The target is a phosphoesterase from Flexistipes. The site considered here combines helix, strand and loop, with acidic side chains lying beside exposed hydrophobic ones. The binder is a nanobody of 123 residues.

Target sequence: MRILIISDTHTDSIKKLPKKILAELSKADLVVHAGDYTDFRLYKELEEVAASFAGIKGNMDMQTEFQSVPDKMDFECGNYKIGISHGSGAPHNIISRLMYLHEATDIIIFGHTHSPAHEKVNGKTFINPGSLSQNRWRNDKTYAILEIDNGSYDLQIKNVEE

Starting nanobody: QVQLVETGGGLVQAGGSLRLSCVASGGDTNFDNMGWFRQAPGKERDFVAGILVRFGITYYQDSVKGRFTISRDNAKNTVYLQMNSLKPEDTAVYYCKAFRSRGSGVGPAFEVWGRGTLVTVSS

Predicted complex (target, then binder):
Amino acid sequence: MRILIISDTHTDSIKKLPKKILAELSKADLVVHAGDYTDFRLYKELEEVAASFAGIKGNMDMQTEFQSVPDKMDFECGNYKIGISHGSGAPHNIISRLMYLHEATDIIIFGHTHSPAHEKVNGKTFINPGSLSQNRWRNDKTYAILEIDNGSYDLQIKNVEE
Amino acid sequence: QVQLVETGGGLVQAGGSLRLSCVASGGDTNFDNMGWFRQAPGKERDFVAGILVRFGITYYQDSVKGRFTISRDNAKNTVYLQMNSLKPEDTAVYYCKAFRSRGSGVGPAFEVWGRGTLVTVSS
Repeated sequence: MRILIISDTHTDSIKKLPKKILAELSKADLVVHAGDYTDFRLYKELEEVAASFAGIKGNMDMQTEFQSVPDKMDFECGNYKIGISHGSGAPHNIISRLMYLHEATDIIIFGHTHSPAHEKVNGKTFINPGSLSQNRWRNDKTYAILEIDNGSYDLQIKNVEE
Repeated sequence: QVQLVETGGGLVQAGGSLRLSCVASGGDTNFDNMGWFRQAPGKERDFVAGILVRFGITYYQDSVKGRFTISRDNAKNTVYLQMNSLKPEDTAVYYCKAFRSRGSGVGPAFEVWGRGTLVTVSS
């Protein structure tokens, strides 16, 4: 099972996403968006284009239409319990908040910080795909490919410029 | 034309249980996502629970997690919401939603809503 993980896109159209992302959308079995789209038009376009879509909202997703979008998901795939939430709030304690929010999970996918991460803390794996938007602090636009088999996974965090 | 019909609503005492059913019929019922939403009087329609059909991925609003269970019977084109430990705050009209993406490769994208079923939880 091939999962495309993106976050913090801060755009209004799928056409404004990097070309590599458009190619990965067609290959993925599941597309995960960890929040901060921030236009609901992008949410709907991703939902329509992906073979399957697991999108949660972030702290910048303020349009009325986002009220029907969940702020977290927990699910099972390939014997892994996976949690998704944006990680809104102060960045310095984000790991502690995510652990509390997703107590019964093996893998936690989050966003918010715009910083790609793949870390193991107290037996839990934390994945941040980074951001597909330009920001003042980072020039790299990143995404993640998570491939899950029964009992194992492979994660690649990729730069769209490579 | 695809139609969704919810059943199983009614009046129940706090701490009780109800099972809602949503039956899809009248067209192409190959959906990618099905879910339950609710609207309390004077409030916006809120997400309750969903299922990504292809992978059997279920997800829940925090306030119902551990009390409500979404499930699907593929053979009957039916999604269920088992509601346990009901609270007065769960009183609402419950709506079923179904969605299909273009990316699924089985046809055009569409979205359909049921007409809703009323759940009243008395204290």

Residues are numbered sequentially along each chain, not by an antibody scheme. All structures and outcomes are computed, and no affinity has been measured.

Initially, the nanobody's CDR2 loop lies across the target's strands, its CDR3 loop meets the helix bearing Glu47 and Glu48, and its framework reaches the region around Ser68. Each trial mutates the baseline, meaning the best design so far.

Trial 1 changes Asn33 to Gln in CDR1, where the asparagine has no consistent contact with the target. Predicted binding stays put. The longer amide only grazes the target's Glu47, apparently too lightly to matter, and Asn33 remains.

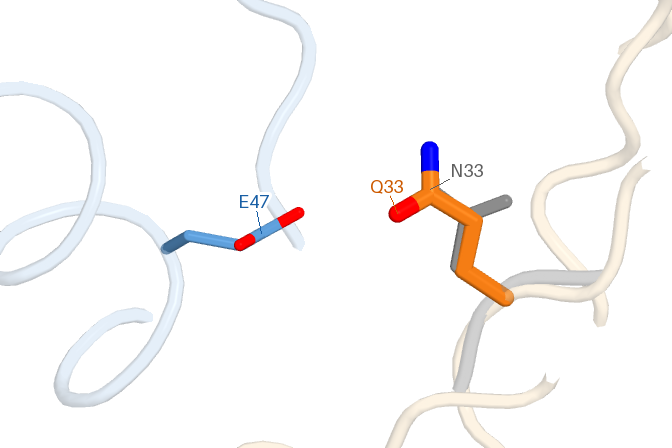
Asn33 to Gln near the target's Glu47, with the old side chain gray, the new one orange and target residues blue. Dashes in these pictures mark polar contacts in a single prediction; the text goes by what most predictions agree on, which may be fewer bonds.

Trial 2 changes Phe55 to Arg. This CDR2 ring rests against the target's Met1, Asp29 and Ser52. The mutation makes predicted binding far weaker, and no reliable pose emerges. Although arginine could in principle pair with Asp29, the patch probably needs a flat hydrophobic group more than another charge. Phe55 stays.

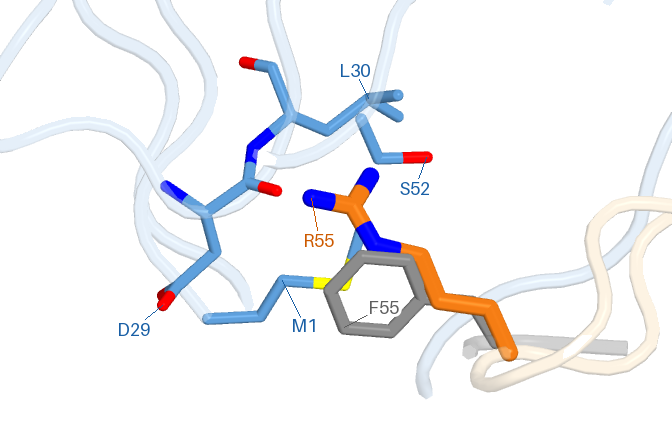
Phe55 to Arg, laid onto the earlier pose, with the target's Met1, Asp29, Leu30 and Ser52.

Trial 3 changes Tyr59 to Phe, removing the hydroxyl from a CDR2 residue that lies on the target's Pro70 and Met73. In this mutant, predicted binding is diminished. The ring holds Met73 but loses Pro70, suggesting that the full reach of tyrosine helps span them. The baseline keeps Tyr59.

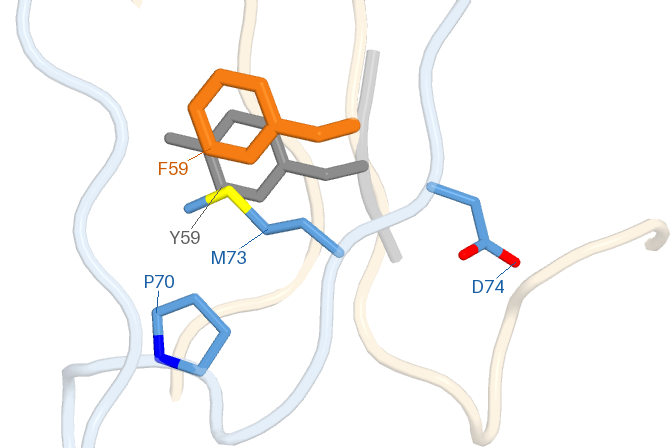
Tyr59 to Phe beside the target's Pro70, Met73 and Asp74.

Trial 4 changes Ser104 to Ala in CDR3, where the serine brushes the target's Ala50 and Ala51. Predicted binding holds about level. Alanine still skims Ala51, while the binder's neighboring Gly103 loses its backbone hydrogen bond to the target's Glu48. Neither that bond nor the hydroxyl seems critical, and the baseline is unchanged.

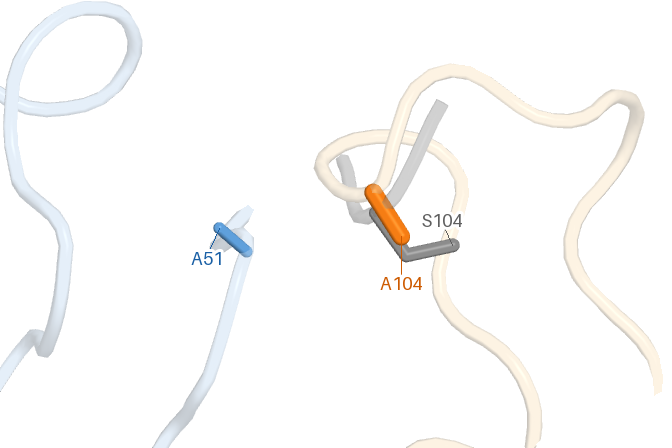
Ser104 to Ala beside the target's Ala51.

Trial 5 changes Arg102 to Gln. This CDR3 arginine forms both a salt bridge and a backbone-to-backbone hydrogen bond with the target's Glu48. The mutation makes little difference to predicted binding. The salt bridge disappears and the backbone bond survives, so the charge pair probably adds little, as is common where water competes for the ions. Arg102 is retained.

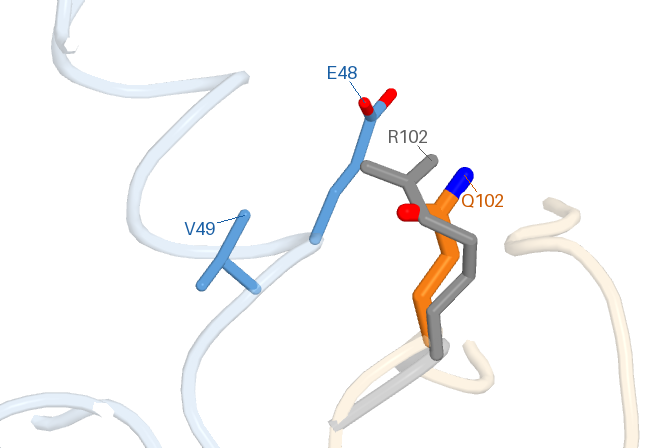
Arg102 to Gln with the target's Glu48 and Val49.

Trial 6 changes Leu52 to Pro in CDR2, where the leucine sits against the target's Phe53 and Ala54. The mutant's predicted binding is greatly diminished, with no trustworthy placement on the target. Proline restricts the backbone and lacks an amide hydrogen, so it may distort the loop that presents the binder's Arg54, Phe55 and Ile57. The mutation is discarded.

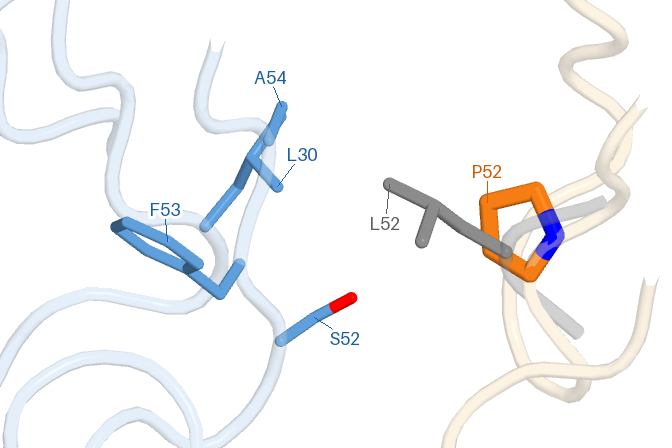
Leu52 to Pro, laid onto the earlier pose, with the target's Leu30, Ser52, Phe53 and Ala54.

Trial 7 changes Phe99 to Leu. The CDR3 ring leans on the target's Glu47 and Glu48. Predicted binding goes up. Leucine keeps the Glu47 contact, and the binder's Arg102 now packs against Glu48. A smaller hydrophobic side chain may let the loop settle more comfortably on the helix. Leu99 enters the baseline.

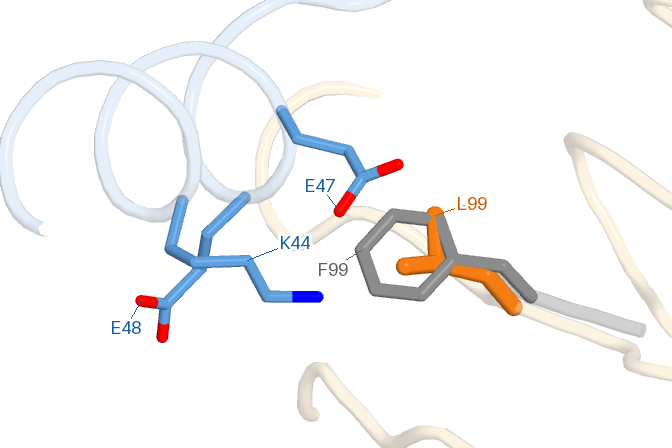
Phe99 to Leu beside the target's Lys44, Glu47 and Glu48.

Trial 8 changes Leu52 to Val. In the current baseline, this leucine contacts the target's Phe53. The mutation makes predicted binding stronger. Valine itself only grazes the target's Ser52 and Phe53, but the nanobody shifts: its Phe55 gains the target's Leu30 and its Ile57 gains Met73. Meanwhile, its framework gives up contacts from Phe37 to the target's Ser68 and from Phe47 to Pro70, along with the salt bridge from Asp62 to Lys72.

The shorter side chain probably lets its hydrophobic neighbors seat more closely, without the backbone constraint of proline. Val52 is carried forward.

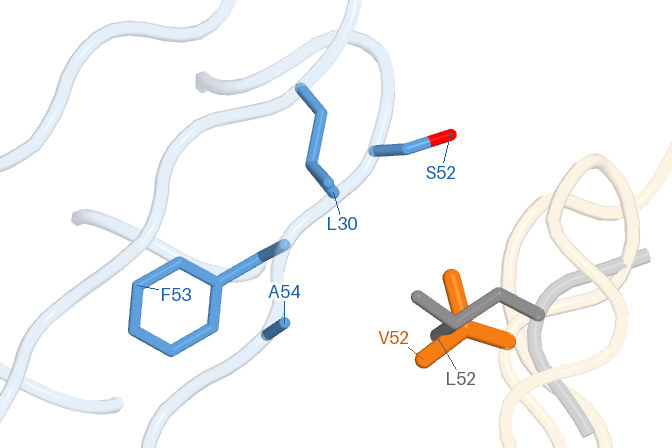
Leu52 to Val with the target's Leu30, Ser52, Phe53 and Ala54.

Trial 9 combines Arg54 to Thr with Arg102 to Asn. In CDR2, Arg54 packs against the target's Asp29 and forms a salt bridge with it; in CDR3, Arg102 bonds to the target's Glu48 through the backbone. Predicted binding is sharply diminished in the double mutant, which has no dependable pose. The earlier tolerance of glutamine at 102 casts suspicion on losing Arg54, but asparagine is a different residue and neither mutation is tested alone. Both arginines stay.

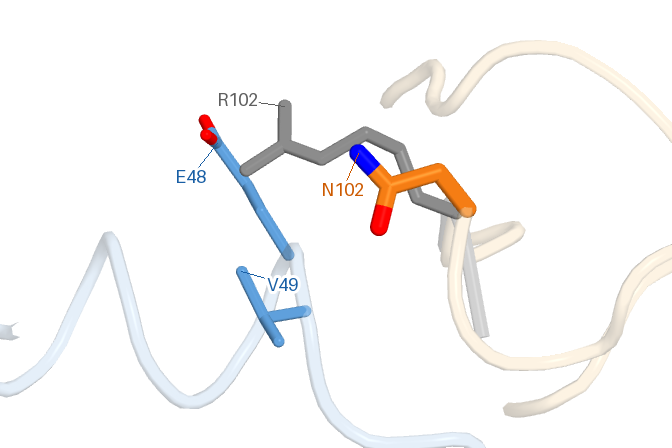
Arg102 to Asn, one of the paired mutations, with the target's Glu48 and Val49.

Trial 10 combines Ile57 to Ser with Ser104 to Thr. Ile57 covers the target's Met73 and Phe75, whereas Ser104 just reaches the target's Ala51. Predicted binding goes down steeply, and the complex cannot be modelled with confidence. Placing a small polar group over a hydrophobic patch is the likelier cause, although the branched threonine may contribute. Neither mutation is kept.

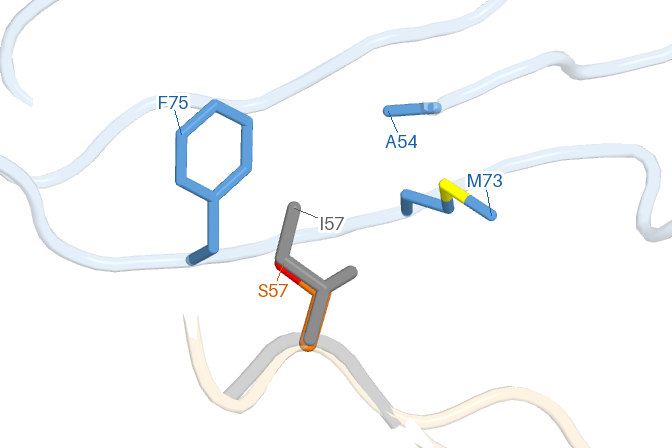
Ile57 to Ser, laid onto the earlier pose, with the target's Ala54, Met73 and Phe75.

Trial 11 changes Ser101 to Trp. This CDR3 serine nestles against the target's Glu48 and hydrogen-bonds to the backbone of Ala50. The mutation makes predicted binding much weaker, leaving no convincing pose. An indole probably cannot fit where serine approaches the target's main chain so closely. Ser101 remains.

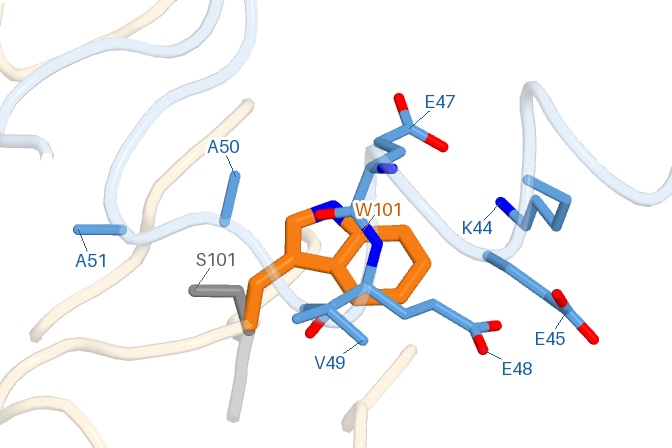
Ser101 to Trp, laid onto the earlier pose, with the target's Lys44, Glu45 and Glu47 through Ala51.

Trial 12 changes Tyr59 to Trp, replacing the ring that spans the target's Pro70 and Met73. In this mutant, predicted binding is roughly preserved. Tryptophan keeps both contacts and hydrogen-bonds to the backbone of the target's Ser68, while the binder's Asn33 gains a bond to the target's Glu47. The added bonds bring no clear benefit, perhaps because they only replace bonds to water. Tyr59 stays.

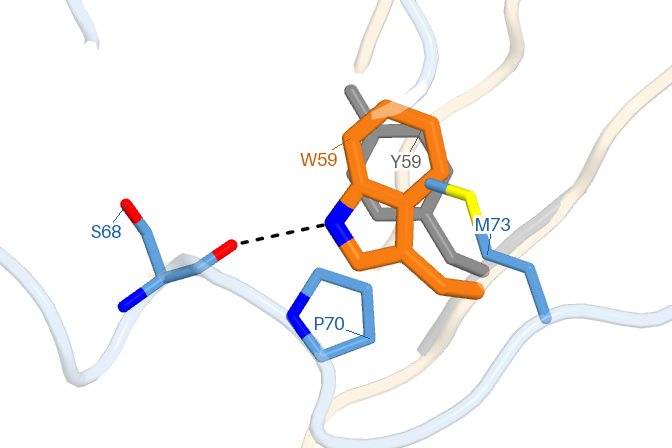
Tyr59 to Trp with the target's Ser68, Pro70 and Met73.

Trial 13 changes Ser101 to Gly, removing the side chain that sits by the target's Glu48 and bonds to Ala50. Predicted binding goes down markedly. Glycine makes only faint contact with the target's Glu47, Glu48 and Ala50, and a regained salt bridge from the binder's Arg102 to Glu48 does not compensate. Together with the tryptophan result, this suggests a snug space suited to a small hydrogen-bonding residue. The serine is kept.

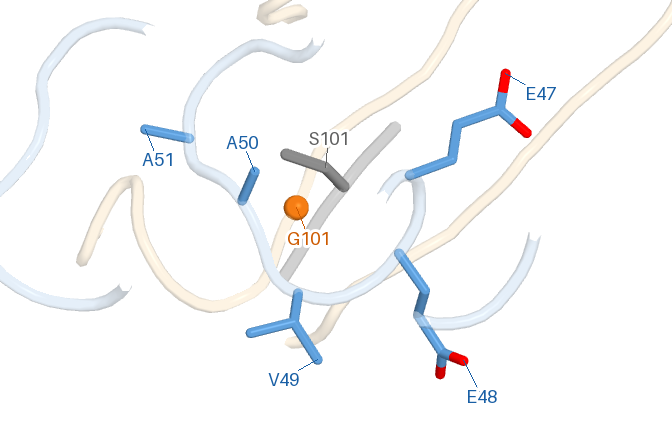
Ser101 to Gly beside the target's Glu47 through Ala51.

Trial 14 changes Tyr59 to Met, putting a flexible chain in place of the ring on the target's Pro70 and Met73. The mutation makes predicted binding far weaker. Methionine contacts the target's Met73 and Phe75 but leaves Pro70, and the pose moves. The binder's Ile57 loses Met73, although its Phe47 recovers Pro70 and its Asp62 again pairs with the target's Lys72.

Tyrosine and tryptophan both reach Pro70, whereas phenylalanine and methionine do not, so bridging from there to Met73 appears to be the job of this position. Tyr59 remains in the baseline.

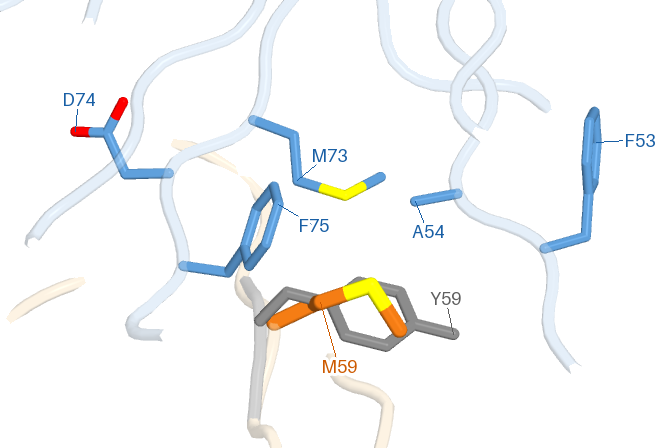
Tyr59 to Met, with the old binder laid onto the new pose, beside the target's Phe53, Ala54, Met73, Asp74 and Phe75.

Trial 15 changes Leu99 to Val, shortening the side chain that rests on the target's Glu47. The mutant's predicted binding is greatly diminished. Valine still meets Glu47, but the nanobody repositions. Its Phe55 loses the target's Leu30 and Ser52, and its Ile57 loses Met73. In exchange, its Asn33 bonds to the backbone of the target's Phe53, and its Phe37 and Glu44 meet the target's Ser68 and Gln67.

Position 99 may act as a spacer, with valine too short to maintain the orientation that suits CDR2. Leu99 is retained.

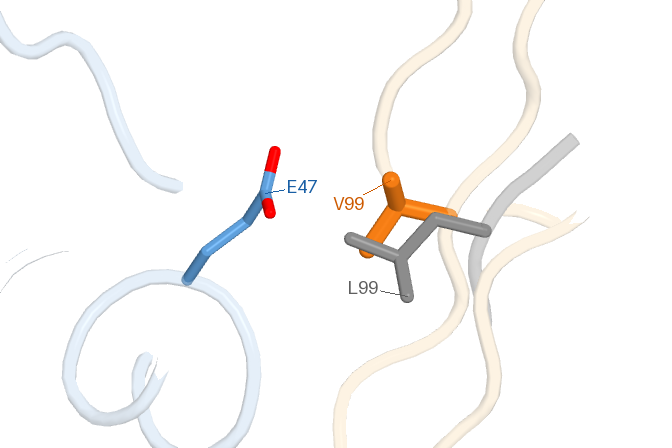
Leu99 to Val beside the target's Glu47.

Trial 16 combines Asp32 to Ser with Gly103 to Tyr. Asp32, in CDR1, brushes the target's Ala51, and Gly103 now shares a backbone hydrogen bond with the target's Val49. Predicted binding goes up. Tyr103 keeps that bond and lays its ring against the target's Leu25, Ser26, Val49 and Ala51, while Ser32 only skims Glu47, Ala50 and Ala51. The binder's Leu99 also gains the target's Glu48, and the binder's Glu111 no longer sits close to the like-charged Glu47.

The new aromatic packing is a plausible explanation, but removing a negative charge near an acidic helix could also help. Both mutations join the baseline and share the credit.

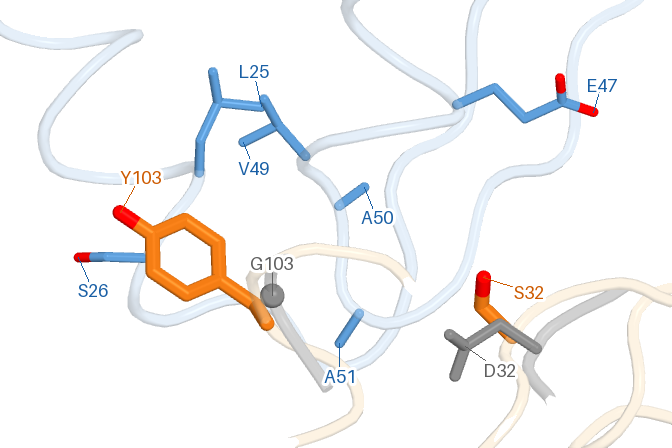
Gly103 to Tyr and Asp32 to Ser with the target's Leu25, Ser26, Glu47, Val49, Ala50 and Ala51.

Trial 17 combines Leu99 to Phe with Tyr103 to Gly. Leu99 rests on the target's Glu47 and Glu48, and Tyr103 covers the patch around the target's Leu25 and Val49. Together, the mutations make predicted binding weaker. Phe99 contacts both glutamates, but Gly103 retains only the backbone bond to Val49. The binder's Arg102 trades packing on Val49 for a salt bridge with Glu48, and its Ser101 gains a bond to the backbone of the target's Ala51.

Losing the tyrosine ring probably costs something, but phenylalanine at 99 was already less favorable than leucine, so the effects cannot be separated. The baseline stands.

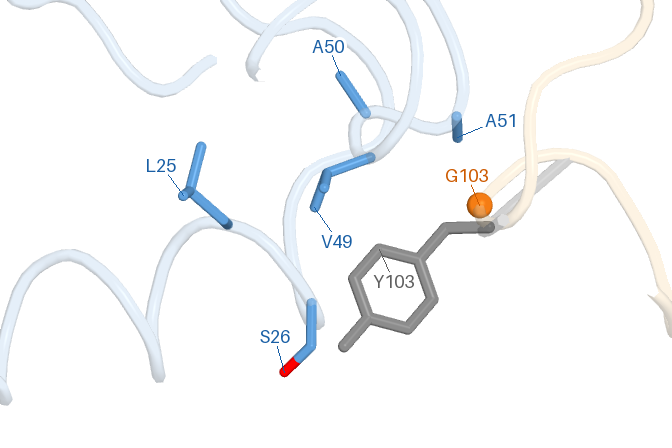
Tyr103 to Gly with the target's Leu25, Ser26, Val49, Ala50 and Ala51.

The best design overall comes from trial 16 and carries Asp32 to Ser, Leu52 to Val, Phe99 to Leu and Gly103 to Tyr. Its predicted binding is far better than that of the starting nanobody, and its interface is modelled with confidence.

Final nanobody: QVQLVETGGGLVQAGGSLRLSCVASGGDTNFSNMGWFRQAPGKERDFVAGIVVRFGITYYQDSVKGRFTISRDNAKNTVYLQMNSLKPEDTAVYYCKALRSRYSGVGPAFEVWGRGTLVTVSS

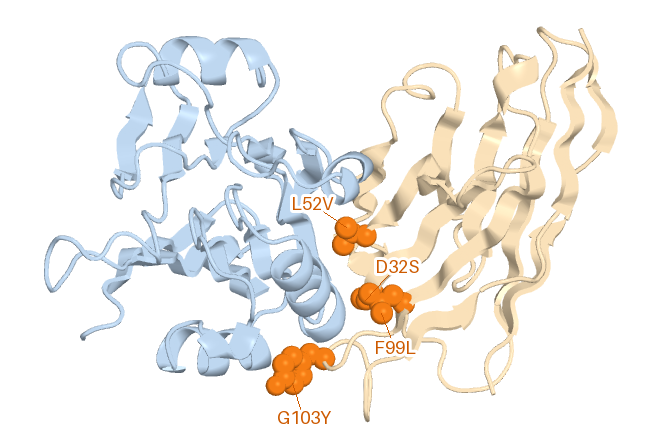
The final complex, with the target pale blue, the binder pale orange and the side chains that differ from the start as orange spheres.

Against this target, the predictions favor close hydrophobic packing by CDR2. The binder's Phe55 covers the target's Met1 and Leu30, its Ile57 covers Met73 and Phe75, and a large aromatic with a polar group at 59, tyrosine or tryptophan, spans Pro70 and Met73. A compact valine at 52 seems to help the loop seat. Arg54, paired with the target's Asp29, is prudent to keep, although its role and that of Ile57 are tested only in double mutants.

In CDR3, the predictions favor leucine at 99 against the target's Glu47 and Glu48, serine at 101 bonded to the Ala50 backbone, and main-chain hydrogen bonds along Glu48 and Val49. They also favor tyrosine at 103 over the target's Leu25 patch, together with serine at binder position 32.

The changes they disfavor are proline at 52, arginine at 55, phenylalanine or methionine at 59, valine at 99, and either bulk or no side chain at 101. Extra salt bridges and hydrogen bonds are not expected to make up for lost packing across the target's hydrophobic surface.